Side-chain changes in a minibinder against L-rhamnose mutarotase

The target was a bacterial L-rhamnose mutarotase, an enzyme that interconverts the alpha and beta forms of L-rhamnose. Its site was a mostly helical surface, edged by loops, where small side chains lay among polar and charged ones.

Target sequence: MKRVGFTLKVKPELIEEYKAHHANVWPEMLDALRRHGWHNYTLFMRDDGLLFGYVEVPESFEKALAGMATEEVNARWQAMMAPYFENLSGAYADQSMVQLEEVFHLD

Starting binder, 85 residues: SKRLERIREEKKETREIVENFIKAMRDTMDKLDENGYDEDKIGYLEYQLQFAILFVKNSPYASEQDKADMKEVTREVKAAIAFYQ

Structure prediction before any mutation:
Amino acid sequence: MKRVGFTLKVKPELIEEYKAHHANVWPEMLDALRRHGWHNYTLFMRDDGLLFGYVEVPESFEKALAGMATEEVNARWQAMMAPYFENLSGAYADQSMVQLEEVFHLD
Amino acid sequence: SKRLERIREEKKETREIVENFIKAMRDTMDKLDENGYDEDKIGYLEYQLQFAILFVKNSPYASEQDKADMKEVTREVKAAIAFYQ
């Protein structure tokens, strides 16, 4: 498994609504993530909306993201969630993730 | 060398990703041709085309064929979306 860290920025005024959407992620979306190898996928958020993502993938994050990009459910999810984010470099969050360098790991 | 092997693997992965984007978009356009207008499938084409364009643009491993194939499918998808506008 390859470890991946990334950041996004949620609009501070929409943090509670963002959290509410993630309390009941669509089952079809969860199934798509599993099909495309997303393991131990966890999102952490600072109180100003800075979002940290951690995920483990079997091959590469590029391939995992590209797999999700072929899923209609993901297109709907990304379109619905796009307005919650600040400073998207693409039109959608999954095109705008700032990937982080792994600097330490302990099994 | 291990460096050349890694570059070859990255190019192979990139080609597979490009092929999968093109297949998915063409399959969606085929369904639109069969069943008529579908707002969800138009939205999917718009989302996926933008993802695919950015992927190829930003990839250090995209071949001339990858780029040419992406240009061709971009014309096809834009025409399909425009037909329903």
């Amino acid at each position: 498994m390859k470890r991946v860290g990334f950041t996004l920025k949620v609009k501070p005024e929409l943090i509670e609504e963002y959290k509410a959407h993630h309390a009941n992620v669509w089952p079809e979306m969860l199934d798509a993530l599993r099909r495309h190898g997303w393991h131990n996928y966890t999102l952490f958020m600072r109180d100003d909306g800075l979002l940290f993502g951690y995920v483990e993938v079997p091959e590469s994050f590029e391939k995992a993201l590209a797999g999700m990009a072929t899923e209609e459910v993901n297109a709907r999810w990304q379109a619905m969630m796009a307005p919650y984010f600040e400073n998207l470099s693409g039109a959608y969050a999954d095109q705008s993730m700032v990937q982080l360098e792994e600097v330490f790991h302990l099994d | 060398s291990k460096r050349l092997e890694r570059i070859r693997e990255e190019k192979k992965e990139t080609r597979e990703i490009v092929e999968n984007f093109i297949k998915a978009m063409r399959d969606t356009m085929d369904k639109l041709d069969e069943n008529g207008y579908d707002e969800d499938k138009i939205g999917y084409l718009e989302y996926q085309l933008q993802f695919a364009i950015l992927f190829v643009k930003n990839s250090p491993y995209a071949s001339e064929q990858d780029k040419a194939d992406m240009k061709e499918v971009t014309r096809e998808v834009k025409a399909a979306i425009a037909f329903y506008q």

All structures and binding effects described here were computed, and none was measured.

The binder met the site with two helices. The first ran along the target from Ser60 to Thr70, and the second reached across to target residues including Glu72, Ala75, Tyr92 and Asp94. Each variant was made from the baseline, meaning the best binder up to that point, and was compared with it.

Where Asn20Leu was made, the binder's predicted affinity climbed. Asn20, on the first helix, had no lasting contact with the target, whereas leucine rested against target Ala66 and Thr70. Both offer a methyl group, which probably suited a nonpolar side chain better than an amide. Nearby, binder Ile17 gained contact with target Glu62. This variant became the baseline.

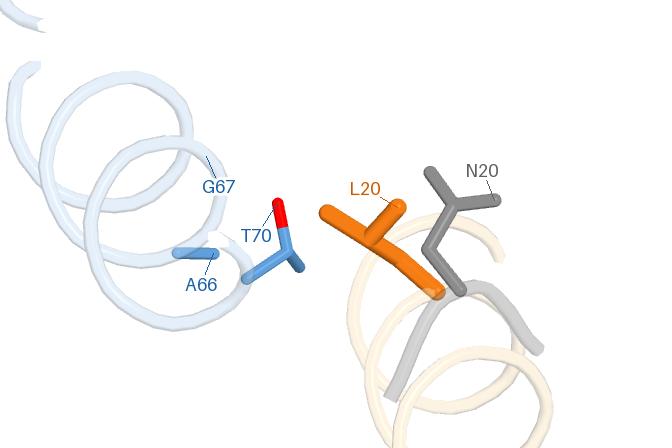
Asn20Leu, with the old side chain in gray, the new one in orange, and target Ala66, Gly67 and Thr70 in blue. Each close-up shows one of several predicted models, with close polar atoms joined by dashes; the text counts only contacts that most of the models share.

The binder bearing Phe55Asp was predicted to hold the target less well than the baseline. The phenylalanine, on the second helix, had leaned on target Glu62, and aspartate found no stable partner. Bringing a negative charge near that glutamate may have been the problem. The change was dropped.

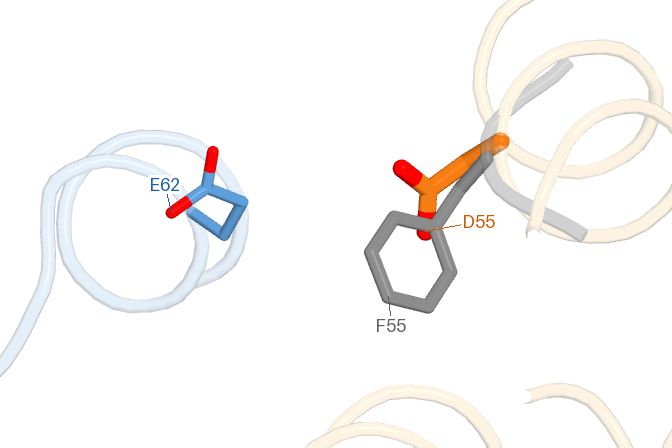
Phe55Asp beside target Glu62.

Together, Gln48Ala and Phe55Tyr were favorable for predicted binding. Binder position 48, on the second helix, only grazed target Ala69 before and after, and Tyr55 gave up the contact with target Glu62. Elsewhere, binder Glu13 met target Lys63, binder Gln50 met target Tyr92, and the hydrogen bond from binder Tyr44 moved along the target backbone from Thr70 to Ala69. Neither change could be credited alone, and both entered the baseline.

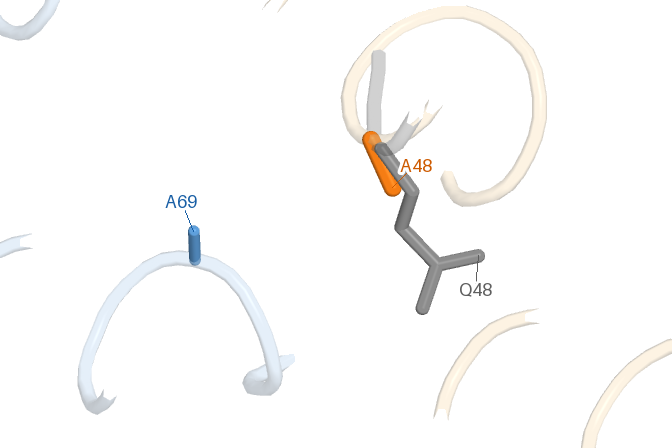
Gln48Ala beside target Ala69.

The variant with Tyr44Met and Phe51Leu showed greatly reduced binding in the model and was discarded. Methionine stayed near target Thr70 and Glu72 but lost the tyrosine's hydrogen bond to the Ala69 backbone and its contacts with Glu71 and Ala75. Phenylalanine had covered target Leu65, Ala69, Asp94 and Gln95, of which leucine reached only Gln95. Losing either second-helix ring could have been responsible.

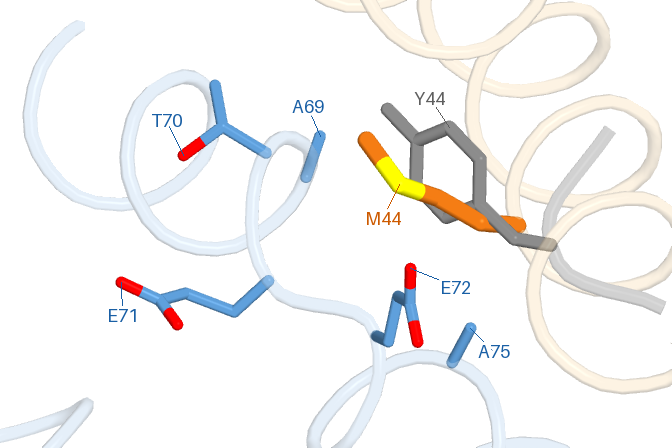
Tyr44Met with target Ala69, Thr70, Glu71, Glu72 and Ala75.

With Ile17Val, computed affinity fell sharply. On the first helix, isoleucine had spanned target Glu62, Lys63 and Ala66, while valine, one carbon smaller, touched only Ala66. The extra reach probably let isoleucine cover the hydrocarbon stems of the charged residues. Ile17 stayed.

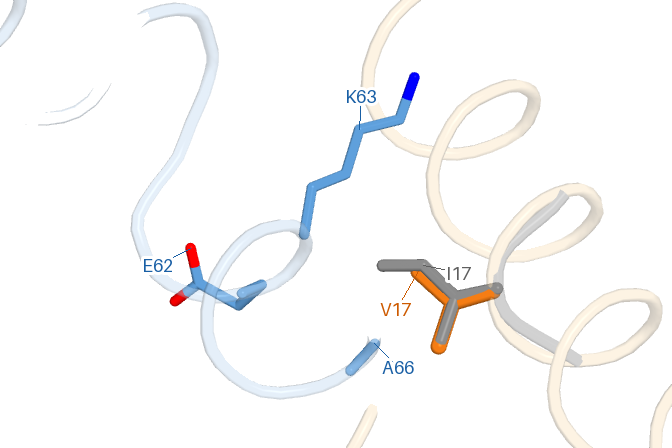
Ile17Val facing target Glu62, Lys63 and Ala66.

The binder carrying Leu20Lys was expected to stick far worse than the baseline. Lysine kept leucine's contact with target Thr70 but lost Ala66. A charged group is costly to shield from water, and this small patch apparently offered nothing in return. Leucine was retained.

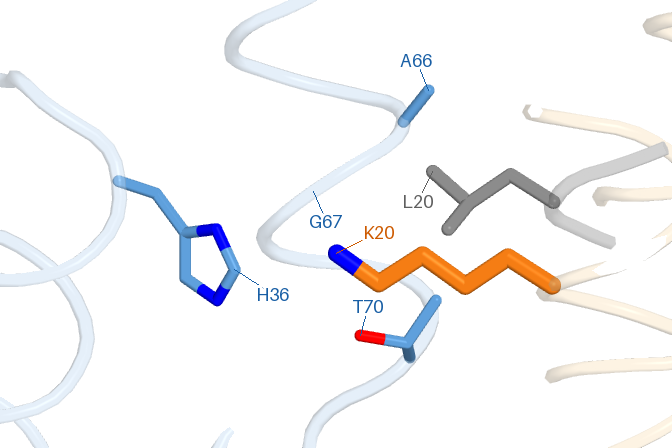
Leu20Lys with target His36, Ala66, Gly67 and Thr70.

Tyr47Asp was strongly unfavorable for modelled binding and was set aside. From the second helix, the tyrosine had nestled among target Ala69, Ala75, Gln78, Tyr92 and Asp94, hydrogen bonding to Asn74 and Asp94. The aspartate could not be placed reliably, so its contacts were unknown. A short acid would plausibly leave that space unfilled and be repelled by target Asp94.

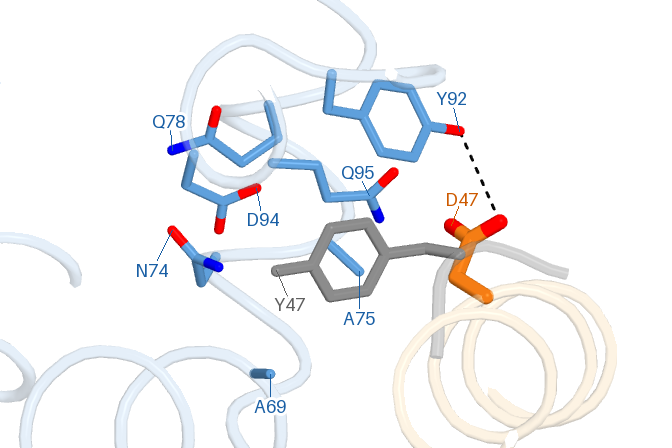
Tyr47Asp among target Ala69, Asn74, Ala75, Gln78, Tyr92 and Asp94.

The Phe21Leu variant showed improved predicted binding. Either side chain at this first-helix position touched target Ala66, but with leucine present, binder Phe51 also reached that alanine. The smaller residue may have let the neighboring ring settle closer to the target. Leu21 joined the baseline.

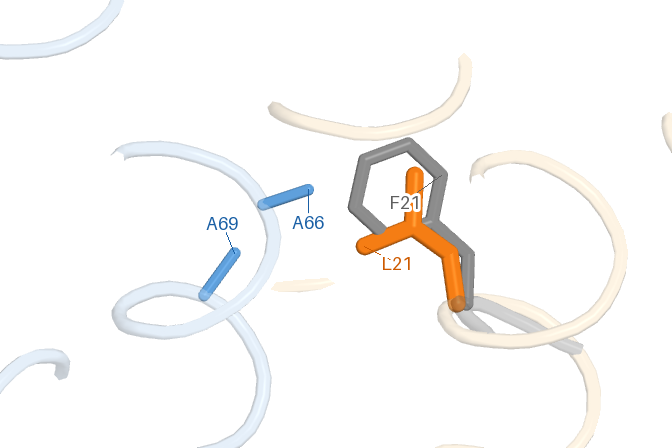
Phe21Leu near target Ala66 and Ala69.

Where Leu20Phe was introduced, expected affinity declined. The ring kept leucine's contacts with target Ala66 and Thr70 and added Gly67, so the contacts alone did not explain the loss. A bulky, rigid ring may have fitted this surface less comfortably than leucine, which was kept.

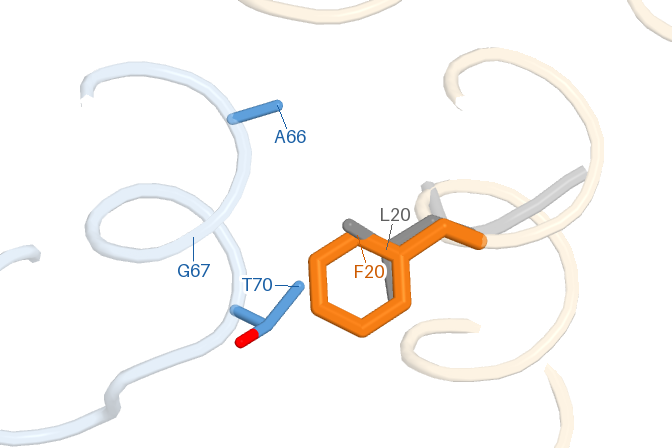
Leu20Phe over target Ala66, Gly67 and Thr70.

The binder bearing Phe51Tyr was modelled to stick about as well as the baseline. Tyrosine covered the same target residues, Leu65, Ala66, Ala69, Asp94 and Gln95, although binder Leu21 lost touch with target Ala66. The shared ring seemed to matter more than the hydroxyl. The baseline kept phenylalanine.

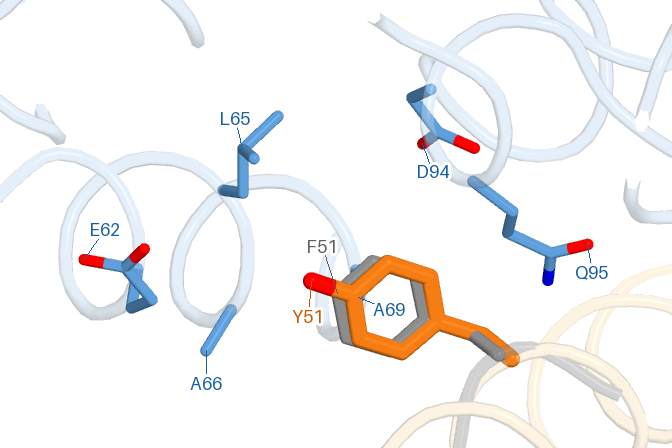
Phe51Tyr with target Leu65, Ala66, Ala69, Asp94 and Gln95.

Ala24Thr was roughly neutral for computed binding and was not adopted. Threonine, like alanine, lay against target Thr70 from the first helix. Binder Leu20 and Leu21 both drew away from target Ala66, without an evident net cost.

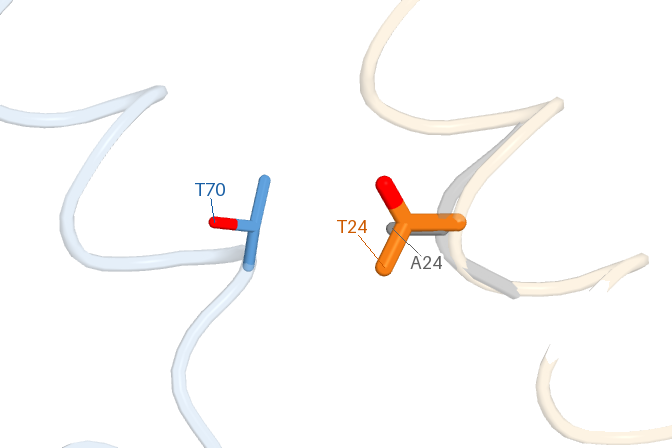
Ala24Thr beside target Thr70.

The variant combining Ile17Leu and Ala48Ile showed weaker predicted binding. Leu17 still touched target Glu62, Lys63 and Ala66, and Ile48 pressed on target Ala69 and Thr70, where alanine had hardly reached. However, target Lys63 lost both its salt bridge to binder Glu16 and its contact with binder Glu13. Either the altered branching or the added bulk might have shifted the first helix. Neither change was kept.

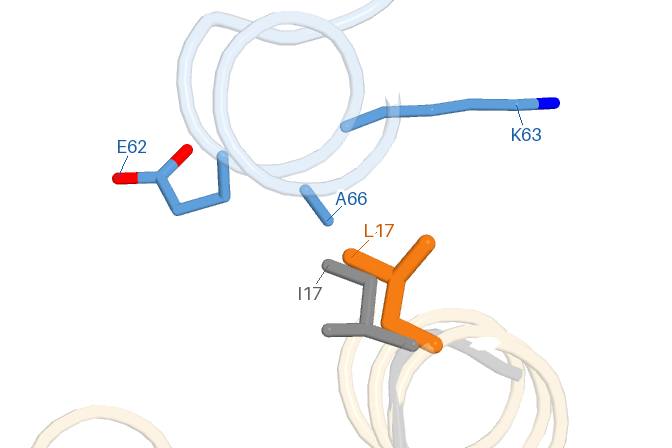
Ile17Leu facing target Glu62, Lys63 and Ala66.

Where Asp27Lys and Gln50Asn were made, modelled affinity was essentially preserved. Binder position 27, on the first helix, had no persistent target contact with either charge. On the second helix, asparagine lay against target Tyr92 as glutamine had, which was consistent with the lack of effect. The baseline stood.

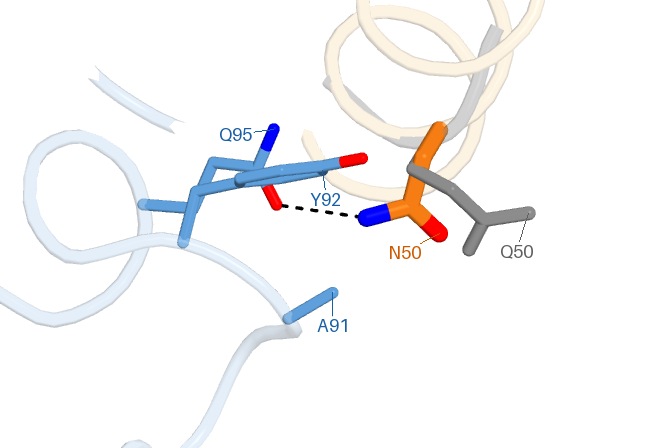
Gln50Asn near target Ala91, Tyr92 and Gln95.

The binder with Ser1Asn and Phe51Tyr was predicted to hold on about as well as the baseline. Its first residue, in a loop, engaged the target in neither form. Tyr51 kept the ring's contacts and this time hydrogen bonded to the backbone of target Ala66. That brought no clear gain, perhaps because it merely replaced a bond to water. Both changes were left behind.

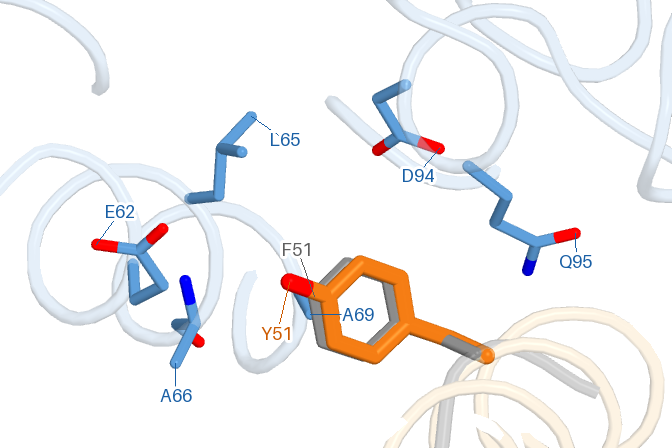
Phe51Tyr among target Glu62, Leu65, Ala66, Ala69, Asp94 and Gln95.

Glu16Pro was unfavorable for predicted binding. The glutamate had formed a salt bridge with target Lys63, and proline made no lasting contact. Proline also lacks the backbone hydrogen that a helix relies on, so the cost could have come from the lost charge pair, a disturbed first helix, or both. Glu16 remained.

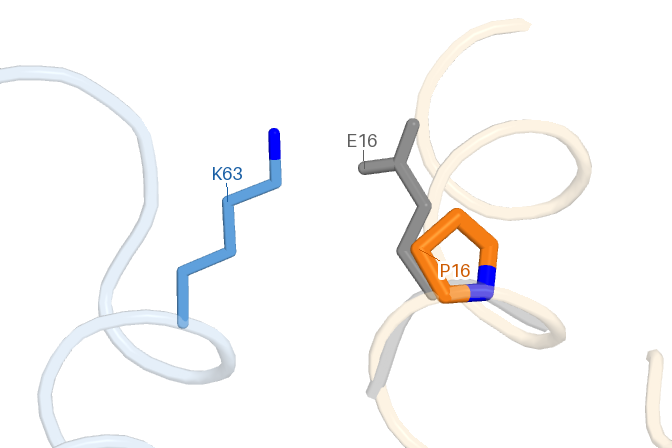
Glu16Pro beside target Lys63.

The variant with Tyr44Val and Tyr47Arg showed much weaker computed binding and was dropped. Valine kept only target Glu71 and Glu72, losing the backbone hydrogen bond. Arginine reached much of the surface that binder Tyr47 had covered and formed a salt bridge with target Asp94, but lost the hydrogen bond to target Asn74. The new charge pair evidently did not offset the losses, which could not be assigned to either change alone.

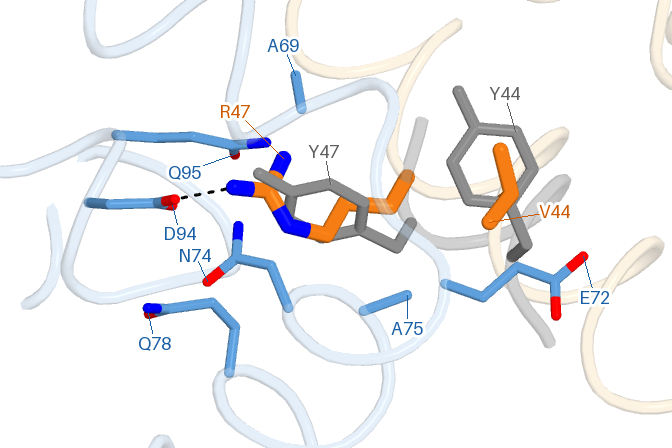
Tyr47Arg and Tyr44Val with target Ala69, Glu72, Asn74, Ala75, Gln78 and Asp94.

With Gln50Ile, expected affinity held about level. Isoleucine kept the contact with target Tyr92 and added Ala91. Extra nonpolar contact at this edge of the site appeared to be worth little, and glutamine stayed.

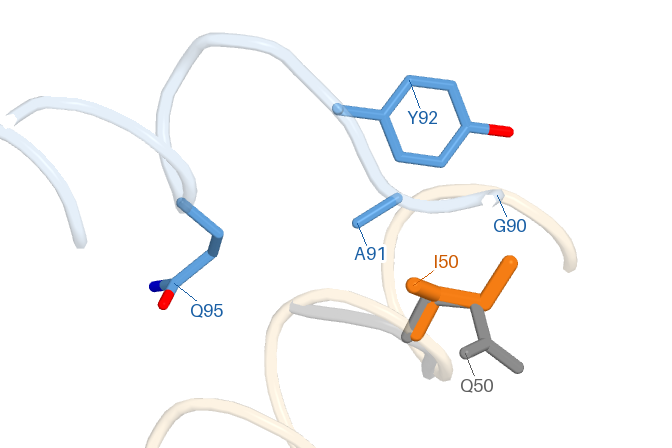
Gln50Ile near target Gly90, Ala91, Tyr92 and Gln95.

The binder bearing Tyr47Thr was predicted to stick far less well than the baseline. Threonine touched only target Ala75 and Tyr92, and the hydrogen bonds to target Asn74 and Asp94 were gone. Since this uncharged replacement also fared badly, the tyrosine's value probably lay in a large ring that filled the space and carried its hydroxyl out to those partners. Tyr47 was retained.

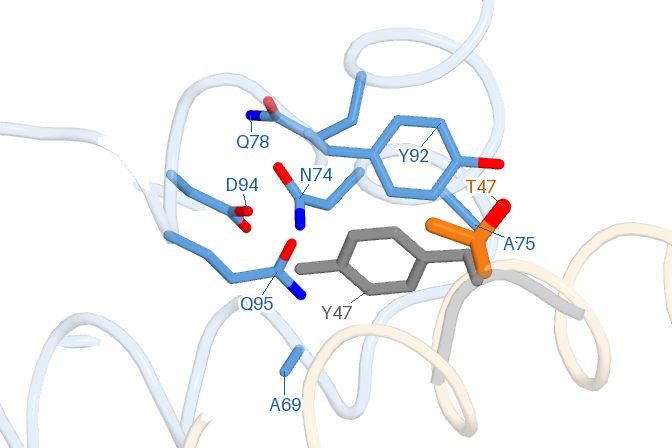
Tyr47Thr among target Ala69, Asn74, Ala75, Gln78, Tyr92 and Asp94.

Ala24Ser was about neutral for modelled binding and was not carried forward. Serine met target Thr70 just as alanine and threonine had, suggesting that this position accepted small side chains with or without a hydroxyl.

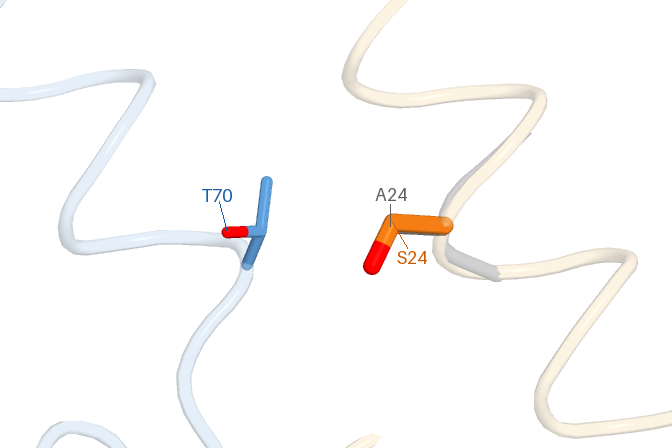
Ala24Ser beside target Thr70.

The best design overall carried Asn20Leu, Phe21Leu, Gln48Ala and Phe55Tyr. It was predicted to bind far better than the starting binder, and its interface was modelled with confidence.

Final binder: SKRLERIREEKKETREIVELLIKAMRDTMDKLDENGYDEDKIGYLEYALQFAILYVKNSPYASEQDKADMKEVTREVKAAIAFYQ

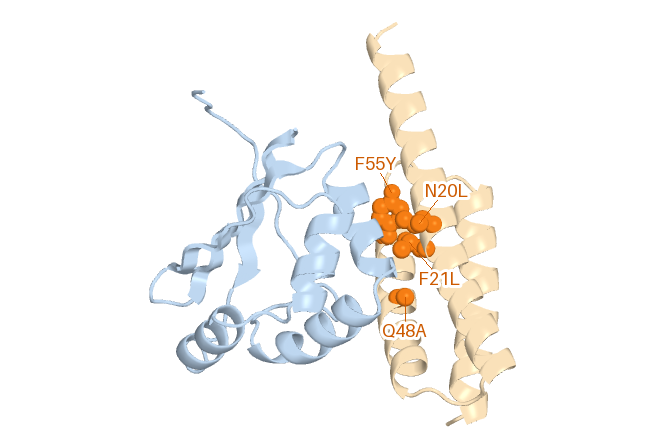
The final complex, with the target in pale blue, the binder in pale orange, and the side chains that differ from the start as orange spheres.

For this target, the predictions favored aromatic residues along the binder's second helix. The clearest case was Tyr47, with broad packing and hydrogen bonds to target Asn74 and Asp94. Binder position 51 took phenylalanine or tyrosine about equally, and position 44 appeared to prefer a tyrosine bonded to the target backbone, though those two rings were removed only in paired changes. Binder Ala48 and Tyr55 were favored as a pair.

On the first helix, the predictions favored medium-sized aliphatic side chains around target Ala66: isoleucine at 17 and leucine at 20 and 21, with glutamate at 16 pairing with target Lys63. Binder position 24 tolerated the small residues tried, and position 50 accepted an amide or isoleucine. The predictions argued against shortening 17 or 47, lysine at 20, phenylalanine at 20 or 21, aspartate at 47 or 55 near the target's acids, and proline at 16.